Client: How does a binder cover exposed hydrophobic side chains on β-strands when charged residues, arginines especially, sit right beside them? That is the problem on my target, a DUF3833 domain-containing protein from the SAR116 cluster.

Target: MAFDPCQYFDGQFKATGCFIDRKGVIRRRFDVDIVATPQANGFVLDEDFLYDDGETESRRWIVTKTADHHFTGKADGVIGEAAGYIDGNALIWRYQFALPVGKRKINIRFDDVMVEQPDGVLVNRARLTKWGIWVGDVLISFHPQK

Starting minibinder, 89 residues: DYDDLDYSREEIERLMDLLREVVEEVERTGSYKAFRRITDRHLDIFFDVADAVFAKGKSKEIAEKYGDLLTKFLRLFVPVYVFGALRKQ

Structure prediction before any mutation:
């Protein structure tokens, strides 16, 4: 059966993850508290990040189902819209994000594959590129809460 | 090729030589001190040149001469100062 994000993302989740560079060095770790709220034609994710250096960040995704197995998403910092589609047990999710660096913003492309496990854990690898140059990956797992 | 950018050929070449020096210092010693200082001062030029080479497919002379250097710059800068800079707090 295909993964259904509109049914999956309802309620609370805890996520944990890291950024790993191309040489295998862990550059940052983080936890995320997530509240997923169903909508008539999609869902909203409210994400509260806590990084291993104590910094915090919040992000809100508004995800819209545009056709069977197809989605778009908006969040502050995302260039245009994220695009997604379902491939069996996976959600393929692609976007560019403007990351602040001093007074400048740098656009990084994220290519995510989010795979639903039989127990309901969602495992995600995001491949990060700049101008087609691989700069690292994000690994993250989502754990449904009651 | 150089005419795609708002900088003189002499300025671009001087700054690429400087970038090479600080990239090689990171590779040789592991120290980011000079790299951080130079990239803080000249970040706009380094990213403008990289954008011309990688995003626009312009500046073929620069791409041939400095493409590998600009790739190294990006691969040192982004993981450490975009994603990992907060680990030093």
């Amino acid at each position: 059966m295909a993964f259904d994000p509109c049914q999956y993302f309802d309620g609370q989740f805890k996520a944990t993850g890291c950024f790993i560079d191309r040489k295998g060095v862990i550059r940052r770790r983080f936890d995320v508290d997530i509240v997923a709220t169903p909508q008539a034609n999609g869902f909203v994710l409210d994400e509260d990040f806590l990084y291993d250096d104590g910094e915090t960040e919040s992000r809100r995704w508004i995800v819209t189902k545009t056709a069977d197995h197809h989605f778009t998403g908006k969040a502050d910092g995302v260039i245009g819209e994220a695009a997604g589609y379902i491939d069996g047990n996976a959600l393929i999710w692609r976007y560019q994000f403007a990351l602040p660096v001093g007074k400048r913003k740098i656009n990084i492309r994220f290519d995510d594959v989010m795979v639903e496990q039989p127990d309901g854990v969602l495992v995600n690898r995001a491949r990060l590129t700049k101008w087609g140059i691989w700069v690292g990956d994000v690994l993250i797992s989502f754990h449904p809460q009651k | 090729d150089y005419d795609d950018l708002d900088y003189s050929r002499e300025e671009i070449e001087r700054l690429m030589d400087l970038l090479r020096e600080v990239v090689e210092e990171v590779e040789r010693t592991g120290s980011y001190k000079a790299f951080r200082r130079i990239t803080d001062r000249h970040l706009d030029i380094f990213f403008d040149v990289a954008d011309a080479v990688f995003a626009k497919g312009k500046s073929k002379e620069i791409a041939e001469k400095y493409g590998d250097l600009l790739t190294k710059f990006l691969r040192l800068f982004v993981p450490v100062y975009v994603f990992g800079a907060l680990r030093k707090q």

Consultant: It has to bury nonpolar surface without stranding charges. Every structure and binding effect here is computed, not measured. Each candidate makes changes to the working design, the best binder so far.

Client: With R to V at position 75, P to L at 79 and K to R at 88, does the binder hold more firmly?

Consultant: No, less firmly in the prediction, so the start stays. V75 removes a like charge near target R22 but gives up a hydrogen bond to target W134's backbone. L79 trades target D21 for R27, and R88 only grazes the target. Binder V82 and F83 lose hydrophobic contacts, possibly outweighing the charge relief.

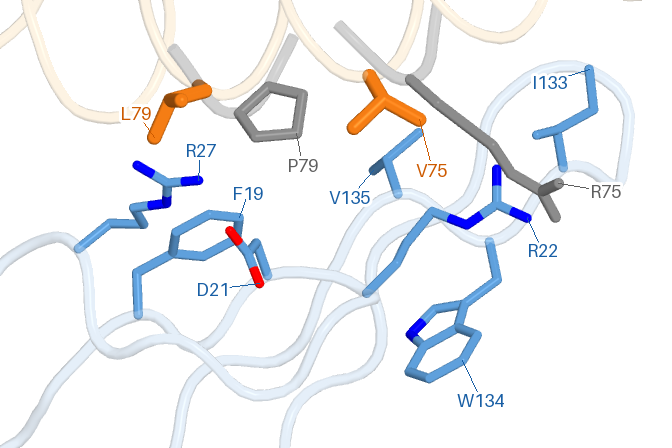
R to V at position 75 and P to L at 79, old side chains gray and new orange, with target F19, R22 and R27 in blue. These views use one predicted model apiece and draw its polar contacts as dashes; the description keeps to bonds found in a majority of the models.

Client: Is D to R at position 51, with F to M at 54 and R to M at 87, likely to gain or lose affinity?

Consultant: It is predicted to lose affinity and is dropped. R51 and M54 still meet target W131, but M87 lets go of target R28. Methionine may also cover the tryptophan less well than a ring does.

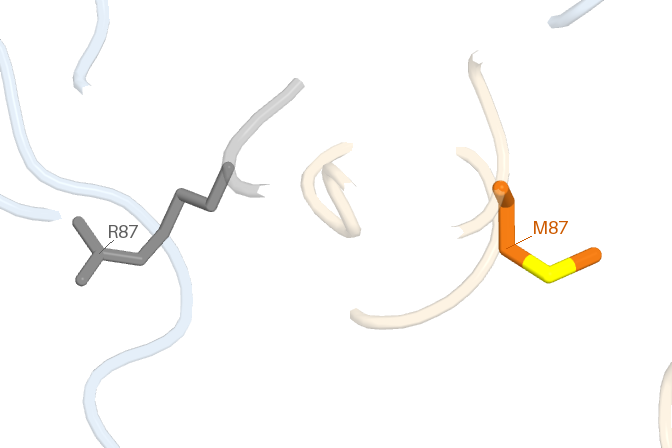
R to M at position 87, with the old binder laid onto the new pose.

Client: Is R to V at position 75, with P to L at 79 and V to L at 82, favourable?

Consultant: Yes, it is predicted to be favourable and becomes the working design. The binder shifts, with V75 against target R22 and V135, and L79 against target F19, R27 and R28. Where V82 met target L99 and V101, the longer L82 reaches F97, L99 and F110. The first candidate shares two of these changes, which suggests that L82 filling this hydrophobic patch matters, though the candidates also differ at position 88.

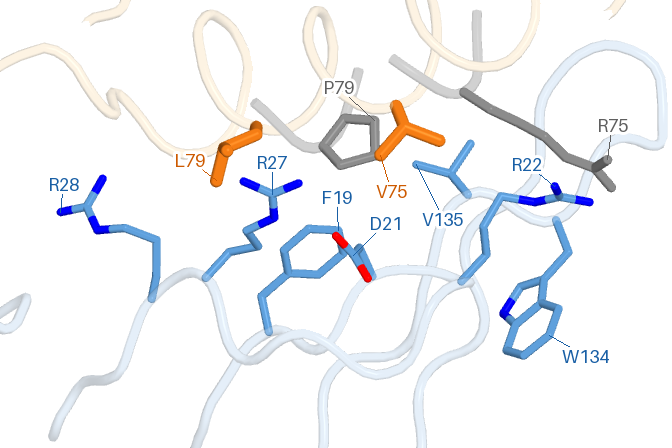
R to V at position 75 and P to L at 79, near target F19, R22, R28 and V135.

Client: Should I prioritize D to N at position 44 with V to N at 75?

Consultant: No, predicted binding falls, so neither is kept. Neutral N44 replaces a salt bridge to target R104 with a backbone hydrogen bond and packing. N75 loses target V135, plausibly because an amide suits that nonpolar neighbour poorly.

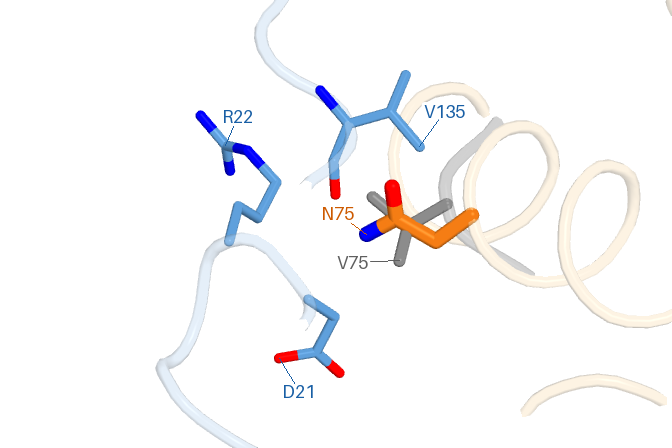
V to N at position 75, near target D21, R22 and V135.

Client: Does F to A at position 47, with L to I at 79, strengthen or weaken binding?

Consultant: It is predicted to weaken it and is set aside. Binder F47 spans target I106 and W131, whereas little A47 meets only R104. I79 also loses target R28, so either change could be responsible.

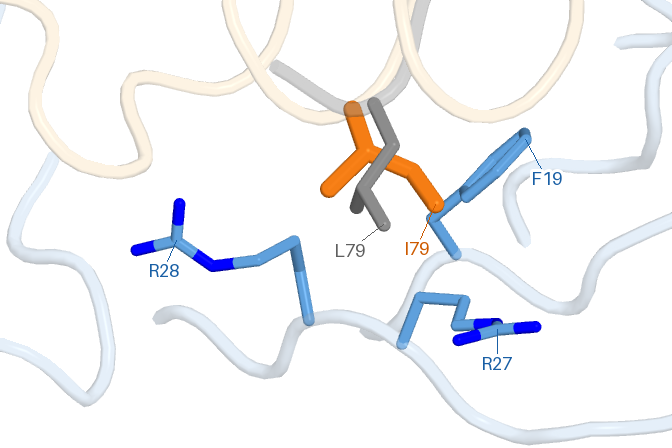
L to I at position 79, beside target F19, R27 and R28.

Client: What's the likely effect of F to I at position 47, A to L at 50, A to E at 55 and F to Y at 83?

Consultant: A large predicted loss, so the working design stands. No reliable complex emerges to explain it. Three changes border target W131, while Y83 would bring a hydroxyl toward target F19, L128 and V138. Crowding or buried polarity is only a guess.

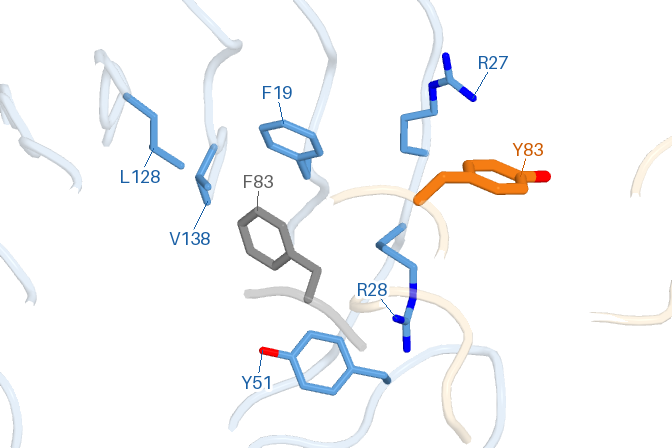
F to Y at position 83, laid onto the earlier pose near target F19, L128 and V138.

Client: Is the grip firmer with F to H at position 47, L to F at 82, F to K at 83 and R to Y at 87?

Consultant: No, the modelled grip is far weaker, and nothing carries forward. H47 keeps its predecessor's partners and hydrogen-bonds to target R104, and Y87 remains peripheral. But the binder shifts: F82 loses target F97, L99 and F110, and K83 loses target F19, L128 and V138. Their backbone hydrogen bonds with target R28 apparently cannot replace that hydrophobic packing.

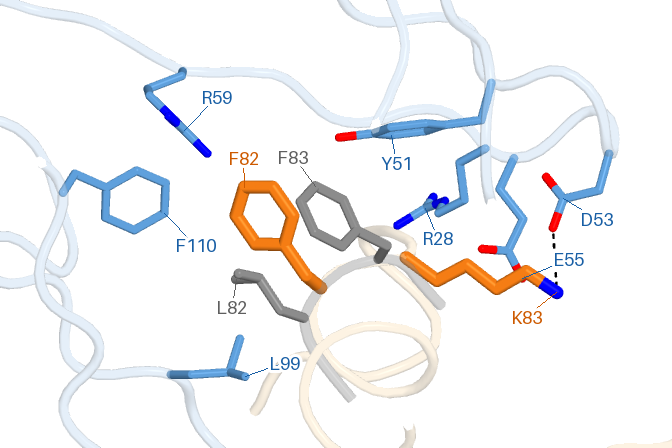
F to K at position 83 and L to F at 82, with target R28, L99 and F110.

Client: Does affinity rise or fall with A to S at position 55, V to R at 75, L to E at 79 and G to P at 84?

Consultant: Predicted affinity falls sharply, so these are discarded. Binder R75 faces target R22 and binder E79 faces target D21, putting like charges where nonpolar side chains had packed. Repulsion may explain why the binder shifts. S55 and P84 make little contact, though proline could strain the loop.

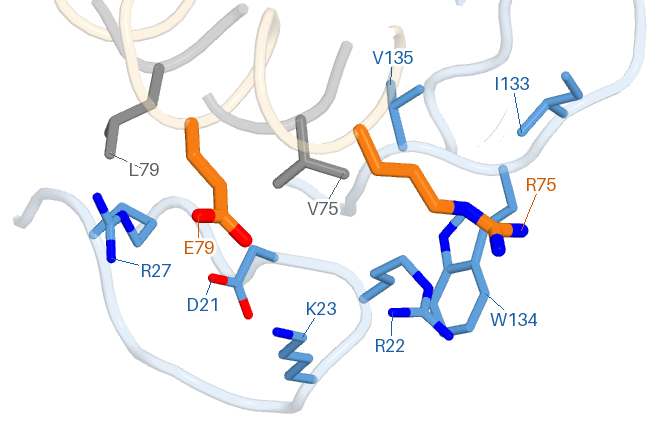
V to R at position 75 and L to E at 79, near target D21 and R22.

Client: Is F to T at position 47 with A to P at 55 a favourable pair?

Consultant: No, it is predicted to be very unfavourable and is left behind. The binder's placement is too uncertain to read contacts. Threonine may be too short to reach target I106 and W131 as F47 does, and proline may disrupt the binder's third helix.

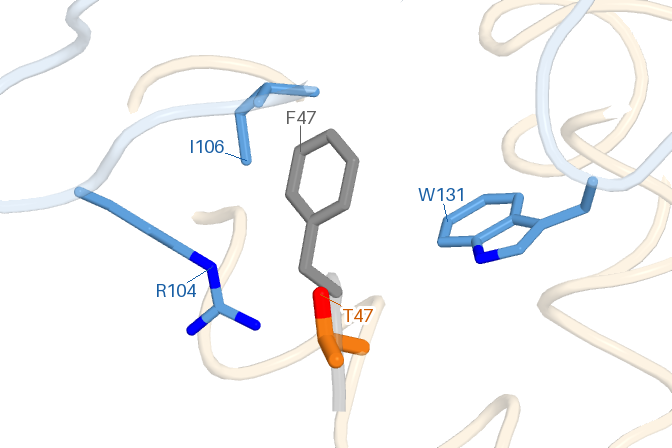
F to T at position 47, laid onto the earlier pose beside target R104, I106 and W131.

Client: Does D to E at position 44, with F to H at 47, Y to F at 81 and A to Y at 85, deserve priority?

Consultant: Not particularly; predicted binding is about unchanged, and the working design stays. E44 exchanges the salt bridge with target R104 for a hydrogen bond to target K103's backbone. H47 loses target I106 and W131, and F81 loses target V101, while Y85 hydrogen-bonds to target R27's backbone and rests on R28. Gains and losses may cancel.

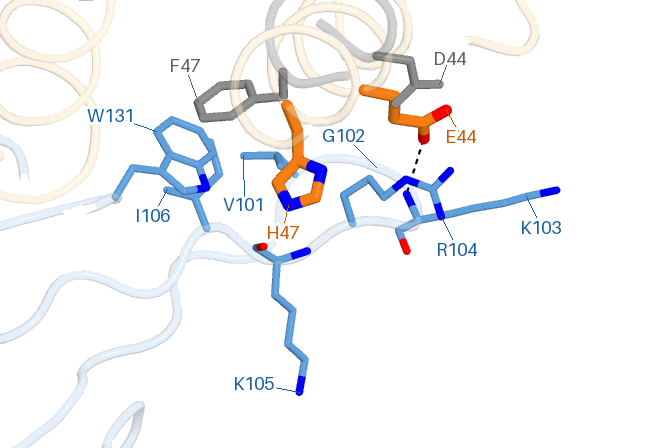
F to H at position 47 and D to E at 44, near target K103, R104 and W131.

Client: Is binding stronger or weaker with L to Q at position 43 and F to T at 54?

Consultant: Much weaker, by prediction, so both are dropped. Binder L43 lies against target V101 and R104, whereas Q43 just brushes V101. T54 keeps target W131 but loses I133. Both new residues are more polar and probably cover these hydrophobic spots less well.

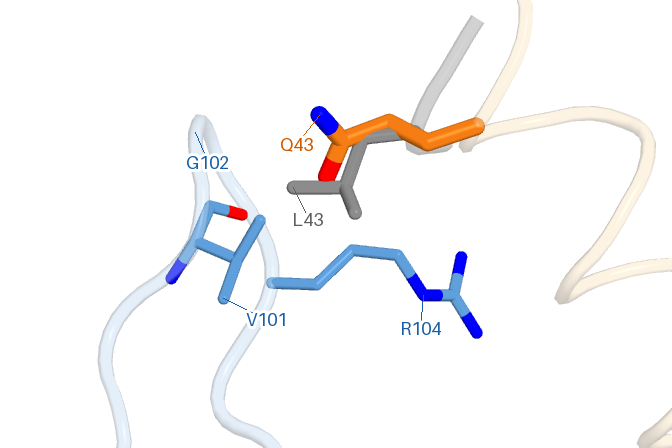
L to Q at position 43, beside target V101, G102 and R104.

Client: What should I expect from A to K at position 50, A to S at 55, V to L at 75 and F to W at 83?

Consultant: A large loss in computed binding, so none is adopted. There is no dependable pose to interpret. K50 would put a long, charged chain where alanine meets target W131, and W83 might crowd target F19 and L128.

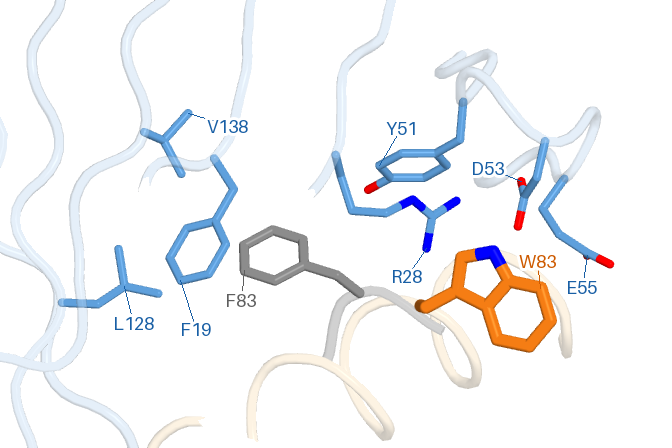
F to W at position 83, laid onto the earlier pose among target F19, Y51 and L128.

Client: Does the binder hold tighter with E to D at position 24, A to D at 52, V to F at 75 and L to E at 79?

Consultant: No, less tightly in the model, and the working design remains. D24 and D52 have no stable partners, and F75 swaps target V135 for I133. E79 forms a salt bridge with target R27, but loses F19 and approaches the target's negative D21. Binder L82 also loses target F97 and F110. The new ion pair seems insufficient compensation.

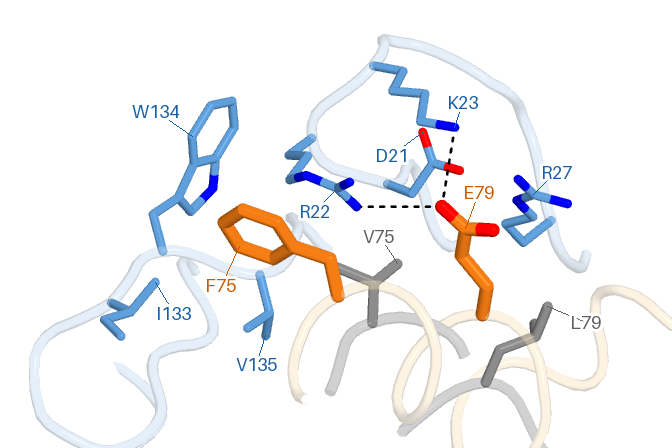
V to F at position 75 and L to E at 79, near target D21, R27 and I133.

Client: Is affinity gained or lost with D to L at position 51, F to K at 54 and Y to F at 81?

Consultant: Much predicted affinity is lost, so these go no further. L51 cannot make D51's hydrogen bond to target W131, and K54 leaves that ring, while F81 retains target V101. Binder L74 loses packing too, suggesting that the region around the tryptophan loosens.

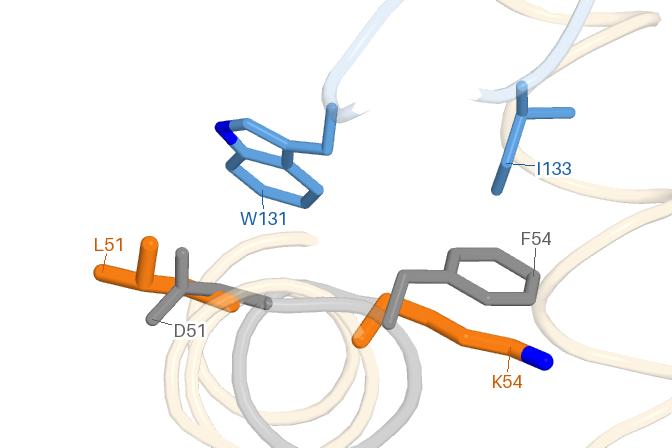
F to K at position 54 and D to L at 51, beside target W131 and I133.

Client: Would F to W at position 35 with D to L at 40 be favourable?

Consultant: Yes, the prediction is favourable, and both enter the working design. Unlike D40, L40 settles against target V101 and G102, extending the nonpolar cover. Binder D44 also gains a backbone hydrogen bond with target R104. W35 makes no lasting target contact, but could contribute indirectly.

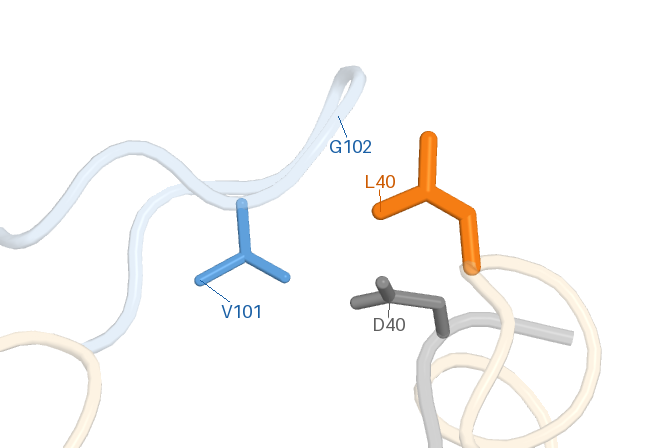
D to L at position 40, next to target V101 and G102.

Client: Should I prioritize A to N at position 52, T to I at 71, L to G at 86 and K to R at 88?

Consultant: Yes, predicted binding rises, and all four carry forward. I71 keeps target R22 and adds hydrophobic I133. Where K88 only skimmed target E55, R88 forms a salt bridge with it and hydrogen-bonds to target G54's backbone, as arginine's broad guanidinium group allows. N52 and G86 make little or no contact, though glycine may help the loop turn. No single change can take the credit.

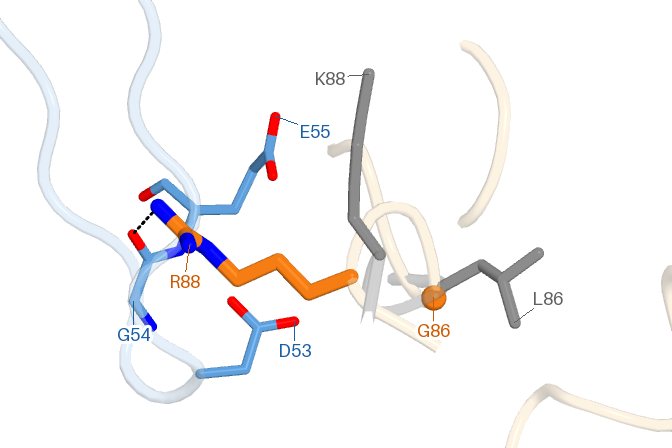
K to R at position 88 and L to G at 86, near target D53, G54 and E55.

Client: Do V to Y at position 78, Y to F at 81 and F to W at 83 strengthen or weaken binding?

Consultant: They are predicted to weaken it greatly and are not kept. Y78 reaches beyond target V135 to residues including L99 and I108, and F81 retains target V101. But W83 loses target Y51 and V138, and binder D51 loses its hydrogen bond to target W131. The larger rings may wedge the surfaces apart.

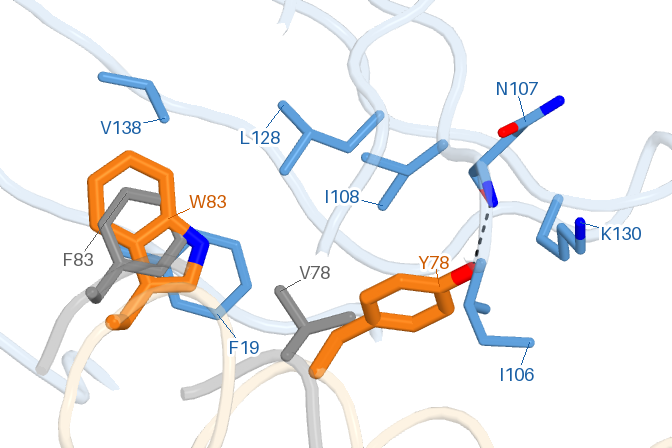
F to W at position 83 and V to Y at 78, among target F19, I108 and L128.

Client: What's the likely effect of A to R at position 50, F to G at 83 and R to K at 88?

Consultant: A large predicted loss, leaving the working design in place. Without a trustworthy pose, the reasons are conjecture. G83 removes the ring lying on target F19, Y51 and L128, R50 may crowd target W131, and K88 may forfeit arginine's bonds to target G54 and E55.

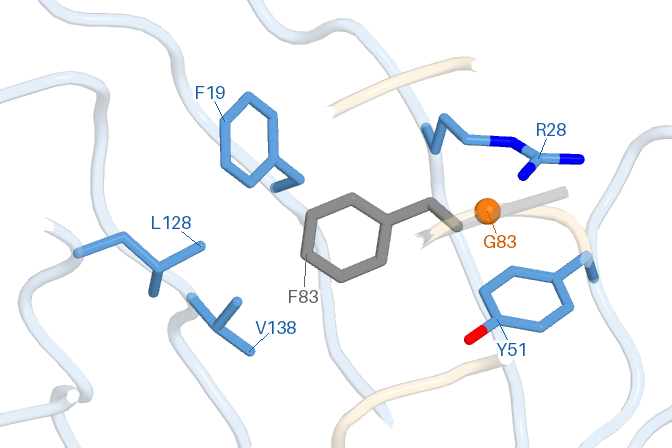
F to G at position 83, with target F19, Y51, L128 and V138.

Client: Which design is best overall?

Consultant: The current working design, which has a confidently modelled interface and is predicted to bind far better than the start. It carries W35, L40, N52, I71, V75, L79, L82, G86 and R88.

Final sequence: DYDDLDYSREEIERLMDLLREVVEEVERTGSYKAWRRITLRHLDIFFDVADNVFAKGKSKEIAEKYGDLLIKFLVLFVLVYLFGAGRRQ

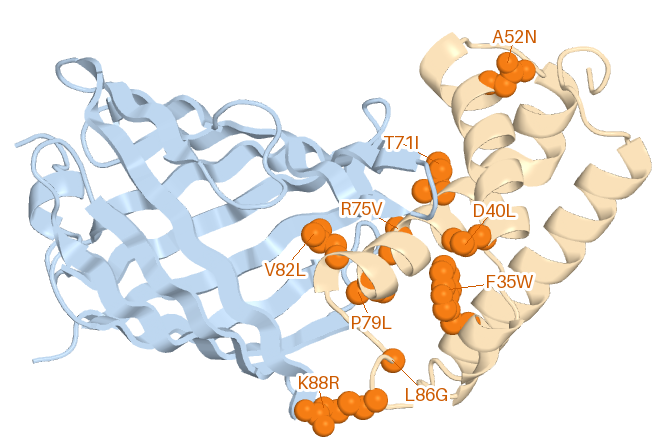
The final complex, target pale blue and binder pale orange, with side chains that differ from the start as orange spheres.

Client: So what does this target want from a binder?

Consultant: The predictions favour closely fitted hydrophobic side chains with charge pairs at the edges, though grouped changes make each preference an inference. On the binder's fourth helix, that means leucine at 82 against target F97, L99 and F110, phenylalanine at 83 against target F19, Y51, L128 and V138, and aliphatic residues at 71, 75 and 79.

On the third helix, they favour leucines at 40 and 43 over target V101, with binder F47, small A50, hydrogen-bonding D51 and F54 surrounding target W131. At the rim, binder D44 and D48 pair with target R104, and binder R87 and R88 with target E55.

They disfavour candidates with glutamate at 79 near target D21, non-aromatic residues at 47 or 54, extra bulk at 50 or 78, or any of the tried replacements for F83. Fit appears to matter more than simply touching more of the target.